# Mutational analysis of a nanobody against a Porphyra C2 domain-containing protein

A glutamate on a β-strand, sharing the surface with a lysine, threonines and hydrophobic side chains, marks the site examined here. The target is a C2 domain-containing protein from Porphyra umbilicalis, possibly a single domain of it, and the binder is a 116-residue nanobody. All structures and effects on binding come from a predictive model's assessment of the interface, not from measurement.

Target sequence: MVQMEGKLTAVLMSGSDLKGDDAYAIVKLGKKQVIKTNKDDSHNPEWNFTREVHIKGDYEEMTIAVYEDDDFSSDDFLGSVTIPVSRLSGGPVNGTFALQTKEGEPAGEIKAIFSFEAGEVSIFDQLKDKLHDSDSD

Starting nanobody: QVQLVESGGGLVRTGGSLRLSCAASGSISRFPLVKWYRQAPGLQREWIATIYMDGPTDYASSVEGRFTGSRENEETVYLYLNNLEPEDTAVYYCEVFSISDARYYWGQGTQVTVSS

Numbering is sequential along each chain and follows no antibody scheme. Every mutation is in the binder, and each candidate is compared with the working design, the best so far.

## 1. D54E and D58E

In CDR2, Asp54 lies against target Phe49 and forms a salt bridge with Arg51, while Asp58 touches target Lys128 and His132. Lengthening both to glutamate ranks worse. The model cannot place this candidate reliably, and the effects of the two mutations cannot be separated.

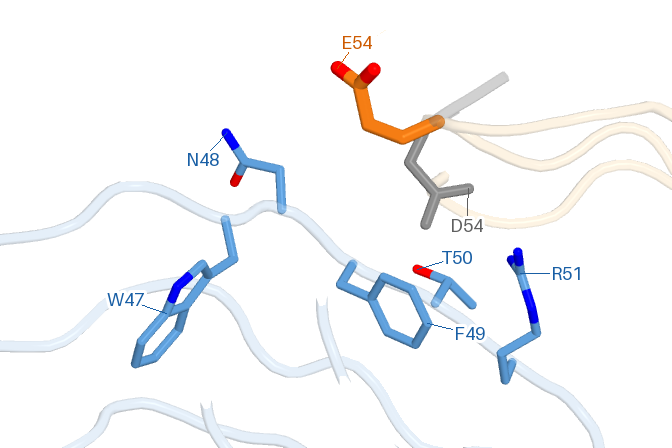
D54E beside target Trp47 to Arg51, with the old side chain gray, the new one orange and target residues blue. In every panel, a dashed line is a polar contact in that particular model; only those that persist from model to model count as bonds in the text.

## 2. P56A

Pro56 of CDR2 rests on His132 in a target helix. With alanine, predicted affinity decreases. No dependable pose emerges, possibly because the proline ring helps hold the loop in shape.

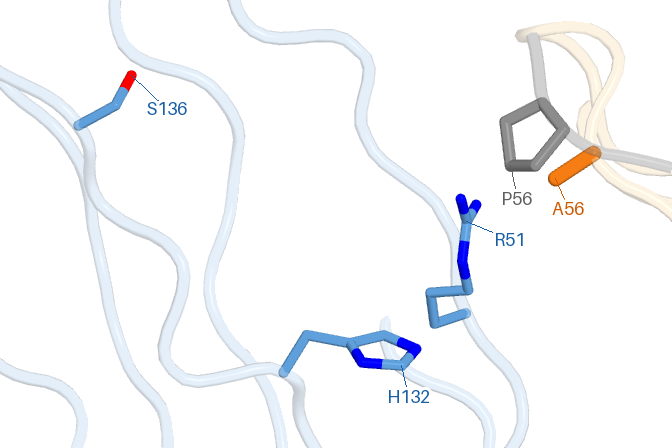
P56A with target Arg51, His132 and Ser136.

## 3. R30H and V34T

Neither Arg30 nor Val34, both in CDR1, touches the target consistently. The candidate is superior by the score and becomes the working design. The new residues also lack stable contacts, although neighboring Lys35 now packs against its salt-bridge partner, target Glu52. An indirect effect on the loop is plausible, but neither mutation can be credited alone.

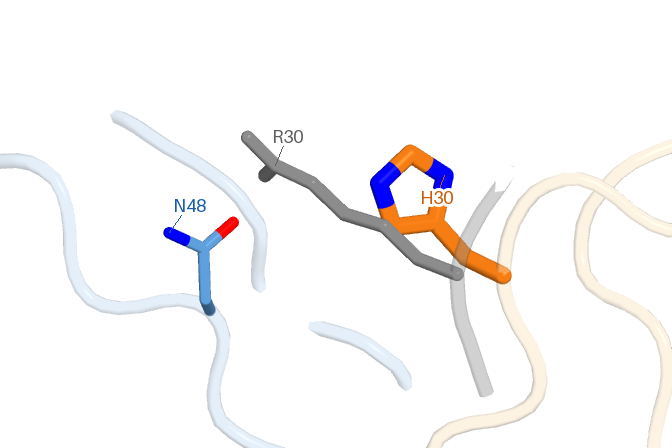
R30H with target Asn48.

## 4. D101G

Asp101 in CDR3 only grazes target Pro92. Glycine leaves the ranking about the same and is not kept. It has no lasting contact, while binder Asp54 gains a backbone hydrogen bond to target Arg51. The side chain at 101 appears to contribute little.

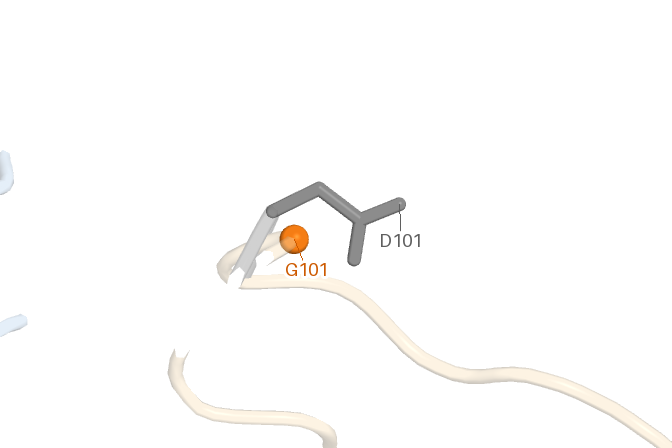
D101G, with no target residue near enough to draw.

## 5. P56S and Y59V

In the working design's CDR2, Pro56 touches target Arg51, and Tyr59 makes a backbone hydrogen bond to target Lys128. Replacing both brings a large predicted loss. The binding mode becomes uncertain, which again suggests a need for proline's rigidity, although Y59V may also contribute.

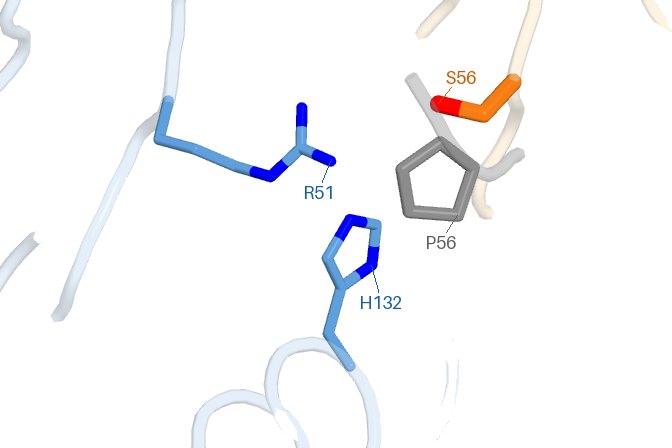
P56S with target Arg51 and His132.

## 6. K35Q

Lys35 of CDR1 forms a salt bridge with target Glu52, close to the like charge of target Lys7. Glutamine is inferior by the score. It hydrogen-bonds to target Glu52 and Lys128, and binder Glu95 pairs with target Lys7. These contacts apparently do not make up for the lost charge pair.

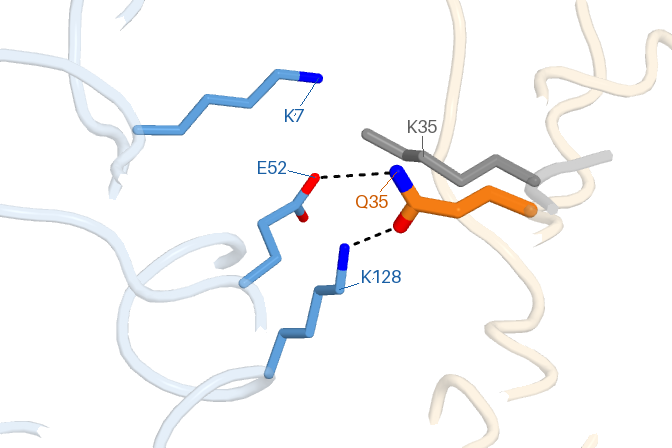
K35Q among target Lys7, Glu52 and Lys128.

## 7. D58T and I99L

Asp58 packs against and hydrogen-bonds to target His132, and Ile99 of CDR3 meets target Val11. Predicted affinity is essentially unchanged, so the working design stands. Leu99 preserves the hydrophobic contact, whereas Thr58 merely brushes target Leu131. New contacts from binder Glu95 and Tyr104 to target Lys7 may offset those lost at the helix.

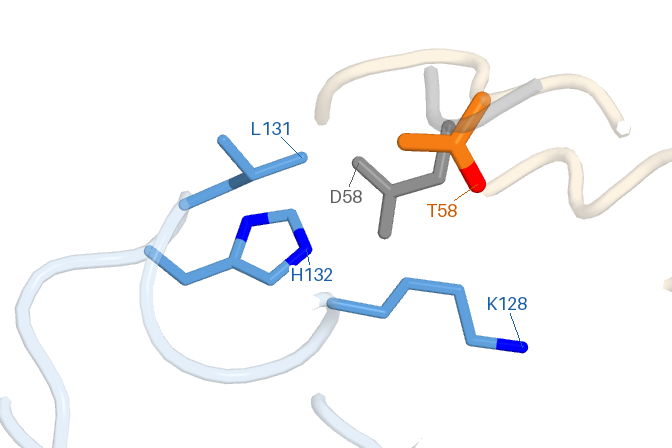
D58T with target Lys128, Leu131 and His132.

## 8. F97Y and A102H

In CDR3, Phe97 covers Thr9, Val11 and Ser115 on the target's strands, and Ala102 touches Pro92 in a target loop. The double mutant ranks far worse. It yields no reliable pose, so burial of the new hydroxyl and crowding by histidine remain only possible explanations.

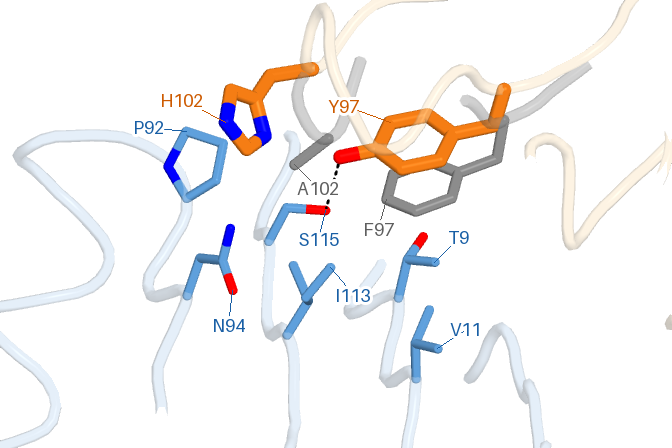
F97Y and A102H with target Thr9, Val11, Pro92, Ile113 and Ser115.

## 9. P32A

Pro32 in CDR1 sits against target Thr50. Alanine gives a predicted gain and is carried forward. Ala32 keeps the packing and adds a backbone hydrogen bond to Thr50. Unlike proline, alanine has an amide hydrogen and a less constrained backbone, either of which could allow this bond. The gain comes even though binder Tyr52 loses contacts with target Thr50 and Glu52, and binder Tyr59 loses its bond to target Lys128.

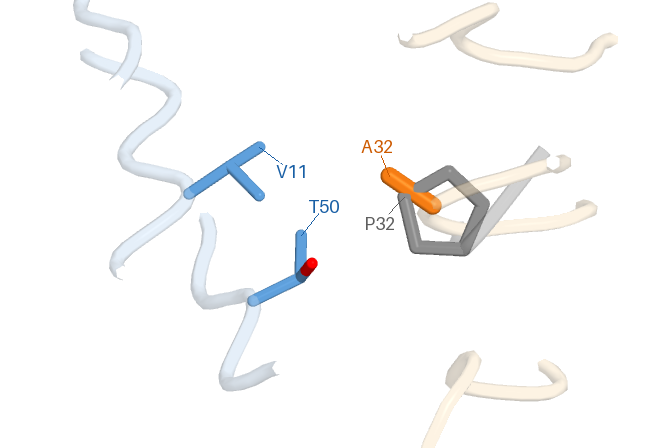
P32A with target Val11 and Thr50.

## 10. F97M

Phe97 now spans target Thr9, Val11, Ile113 and Ser115. Predicted affinity decreases with methionine. Of those partners only Ile113 remains, and binder Ile99 loses target Val11. A flexible chain probably covers this surface less well than a flat ring.

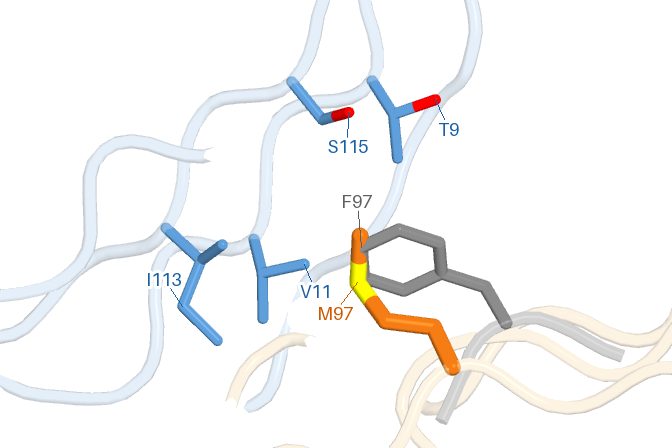
F97M with target Thr9, Val11, Ile113 and Ser115.

## 11. K35D and M53L

Lys35 pairs with target Glu52, and Met53 of CDR2 lies on target Asn48. This candidate ranks worse. Leu53 retains its contact, while Asp35 bridges to target Lys128 but puts negative charge beside Glu52, as binder Glu95 now does too. The charge reversal is the likelier cause, given the K35Q result, though it is not tested alone.

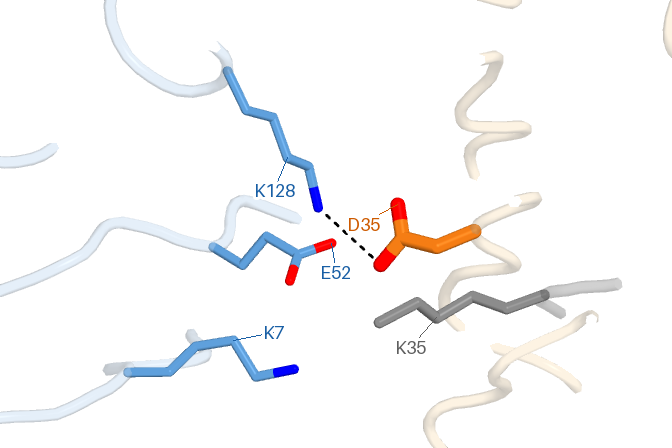
K35D among target Lys7, Glu52 and Lys128.

## 12. Y104D

Tyr104 in CDR3 leans on target Lys7 and hydrogen-bonds to target Thr9 and Glu52. Aspartate is far inferior by the score. It makes none of these contacts and sits near target Glu117, so repulsion probably compounds the loss.

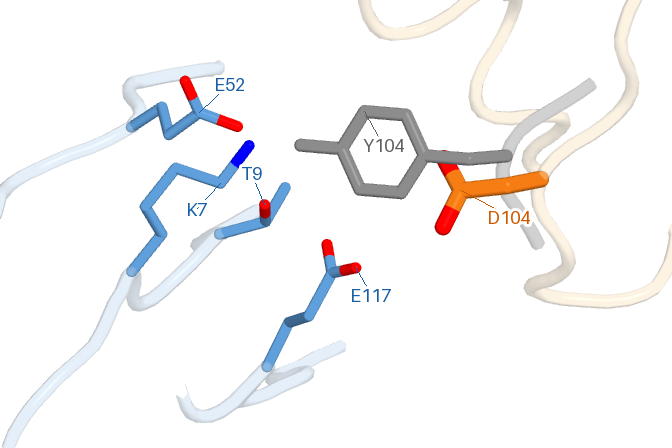
Y104D with target Lys7, Thr9, Glu52 and Glu117.

## 13. L33Y

Leu33 of CDR1 fits against target Thr50 and Glu52. Tyrosine causes a large predicted loss. The model finds no convincing arrangement, perhaps because the ring is too bulky for this position.

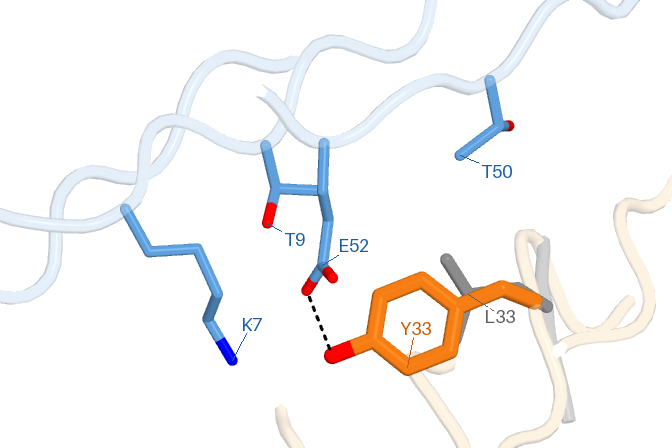
L33Y with target Lys7, Thr9, Thr50 and Glu52.

## 14. D58F and F97Q

Asp58 touches target His132, and Phe97 covers the patch around target Val11 and Ile113. With both replaced, predicted affinity decreases sharply. No trustworthy pose results. Polar glutamine presumably suits that patch poorly, but D58F may share responsibility.

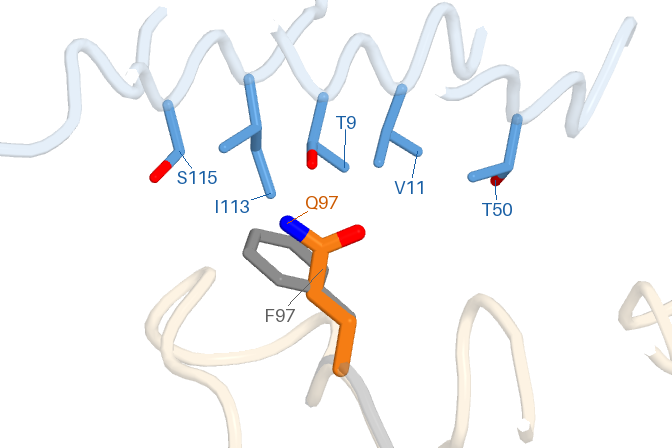
F97Q, laid onto the earlier design's pose, with target Thr9, Val11, Thr50, Ile113 and Ser115.

## 15. M53W

Met53 contacts Asn48 in a target loop. Tryptophan ranks about level and is not adopted. It keeps Asn48 and also reaches target Val11 and Met13, while the backbones of binder Asp54 and target Asn48 form a hydrogen bond. The contacts do not explain why no gain follows.

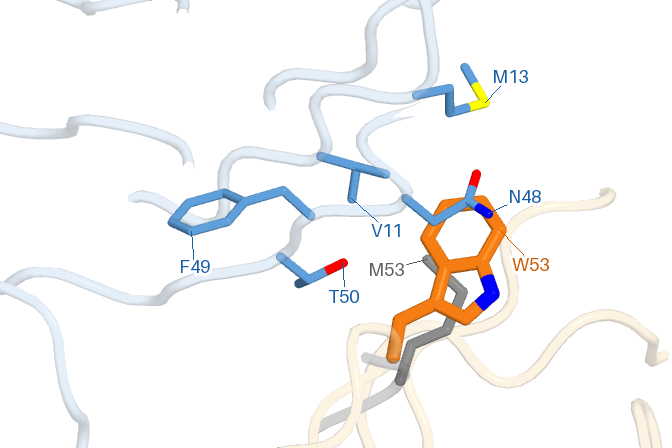
M53W with target Val11, Met13 and Asn48 to Thr50.

## 16. Y104E

Tyr104 links target Lys7, Thr9 and Glu52. A predicted loss follows its replacement by glutamate. Glu104 forms a salt bridge with Lys7 but lies near the acidic target residues Glu52 and Glu117. That bridge may explain why the loss is smaller than with the shorter aspartate.

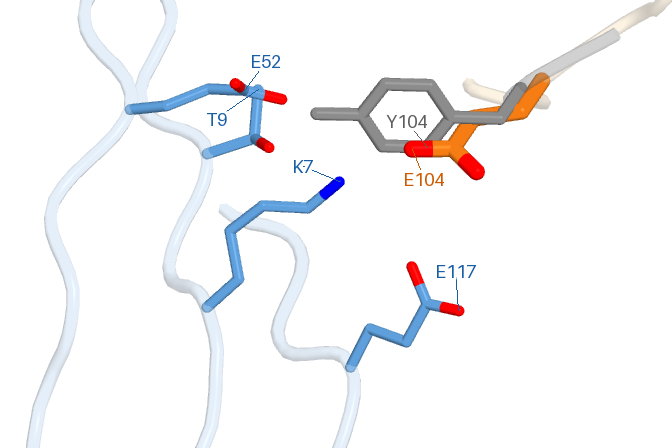
Y104E with target Lys7, Thr9, Glu52 and Glu117.

## 17. L33F and D58N

Leu33 abuts target Thr50 and Glu52, and Asp58 meets target His132. The candidate ranks far worse. Its placement is unresolved. The resemblance to L33Y suggests that aromatic rings fit poorly at 33, although an effect of D58N cannot be excluded.

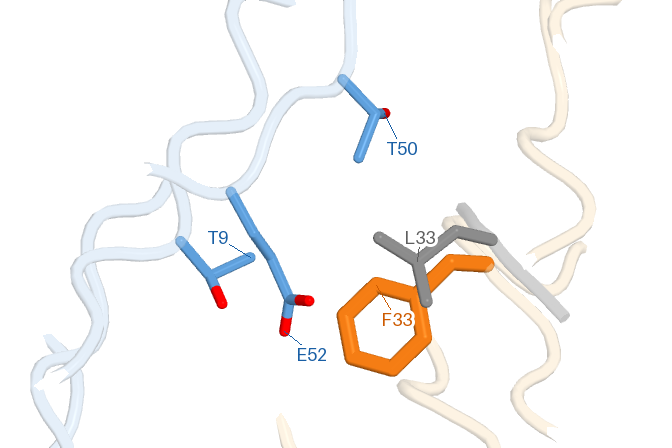
L33F with target Thr9, Thr50 and Glu52.

## 18. D54E

Asp54 now only skims target Asn38, Asn48 and Phe49. Predicted affinity increases with glutamate, and the mutation is kept. Glu54 packs against target Asn48, probably helped by its longer reach, while binder Asp58 loses its packing on target His132. The same mutation ranks worse alongside D58E in candidate 1, which may reflect either D58E or the earlier background, where Asp54 has a salt bridge to lose.

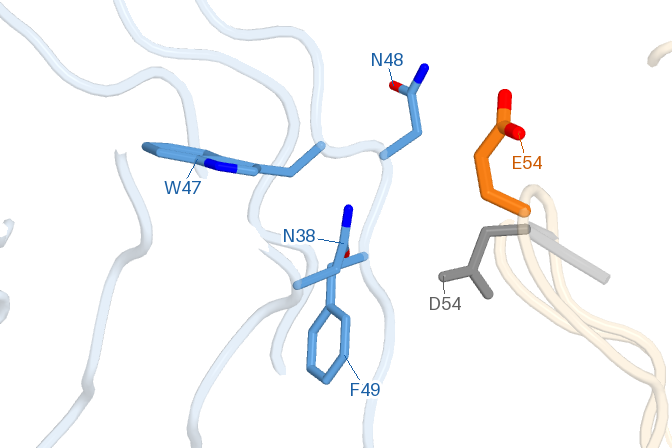
D54E with target Asn38, Trp47, Asn48 and Phe49.

## The best design and what the predictions favor

The best design carries R30H, P32A, V34T and D54E. It ranks far better than the start, and its interface is predicted with moderate confidence.

Final sequence: QVQLVESGGGLVRTGGSLRLSCAASGSISHFALTKWYRQAPGLQREWIATIYMEGPTDYASSVEGRFTGSRENEETVYLYLNNLEPEDTAVYYCEVFSISDARYYWGQGTQVTVSS

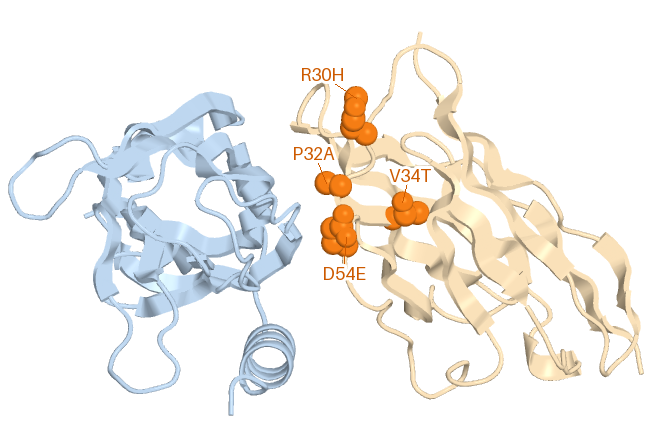
The final complex, with the target pale blue, the binder pale orange and side chains that differ from the start as orange spheres.

The predictions favor a binder that covers the target's strands with two CDR3 aromatics: Phe97 over target Thr9, Val11, Ile113 and Ser115, and Tyr104 hydrogen-bonded to target Thr9 and Glu52. In CDR1 they favor a positive Lys35 opposite target Glu52, an aliphatic Leu33, and a small Ala32 whose backbone can bond to target Thr50. His30 and Thr34 are favored as a pair, without steady target contact.

Around this core, the preferred binder has glutamate at 54 against target Asn48, proline at 56 and an aliphatic residue at 99. Positions 53 and 101 appear more tolerant. The predictions argue against acids at 104, rings at 33, losing the positive charge at 35, and replacing Phe97 or Pro56.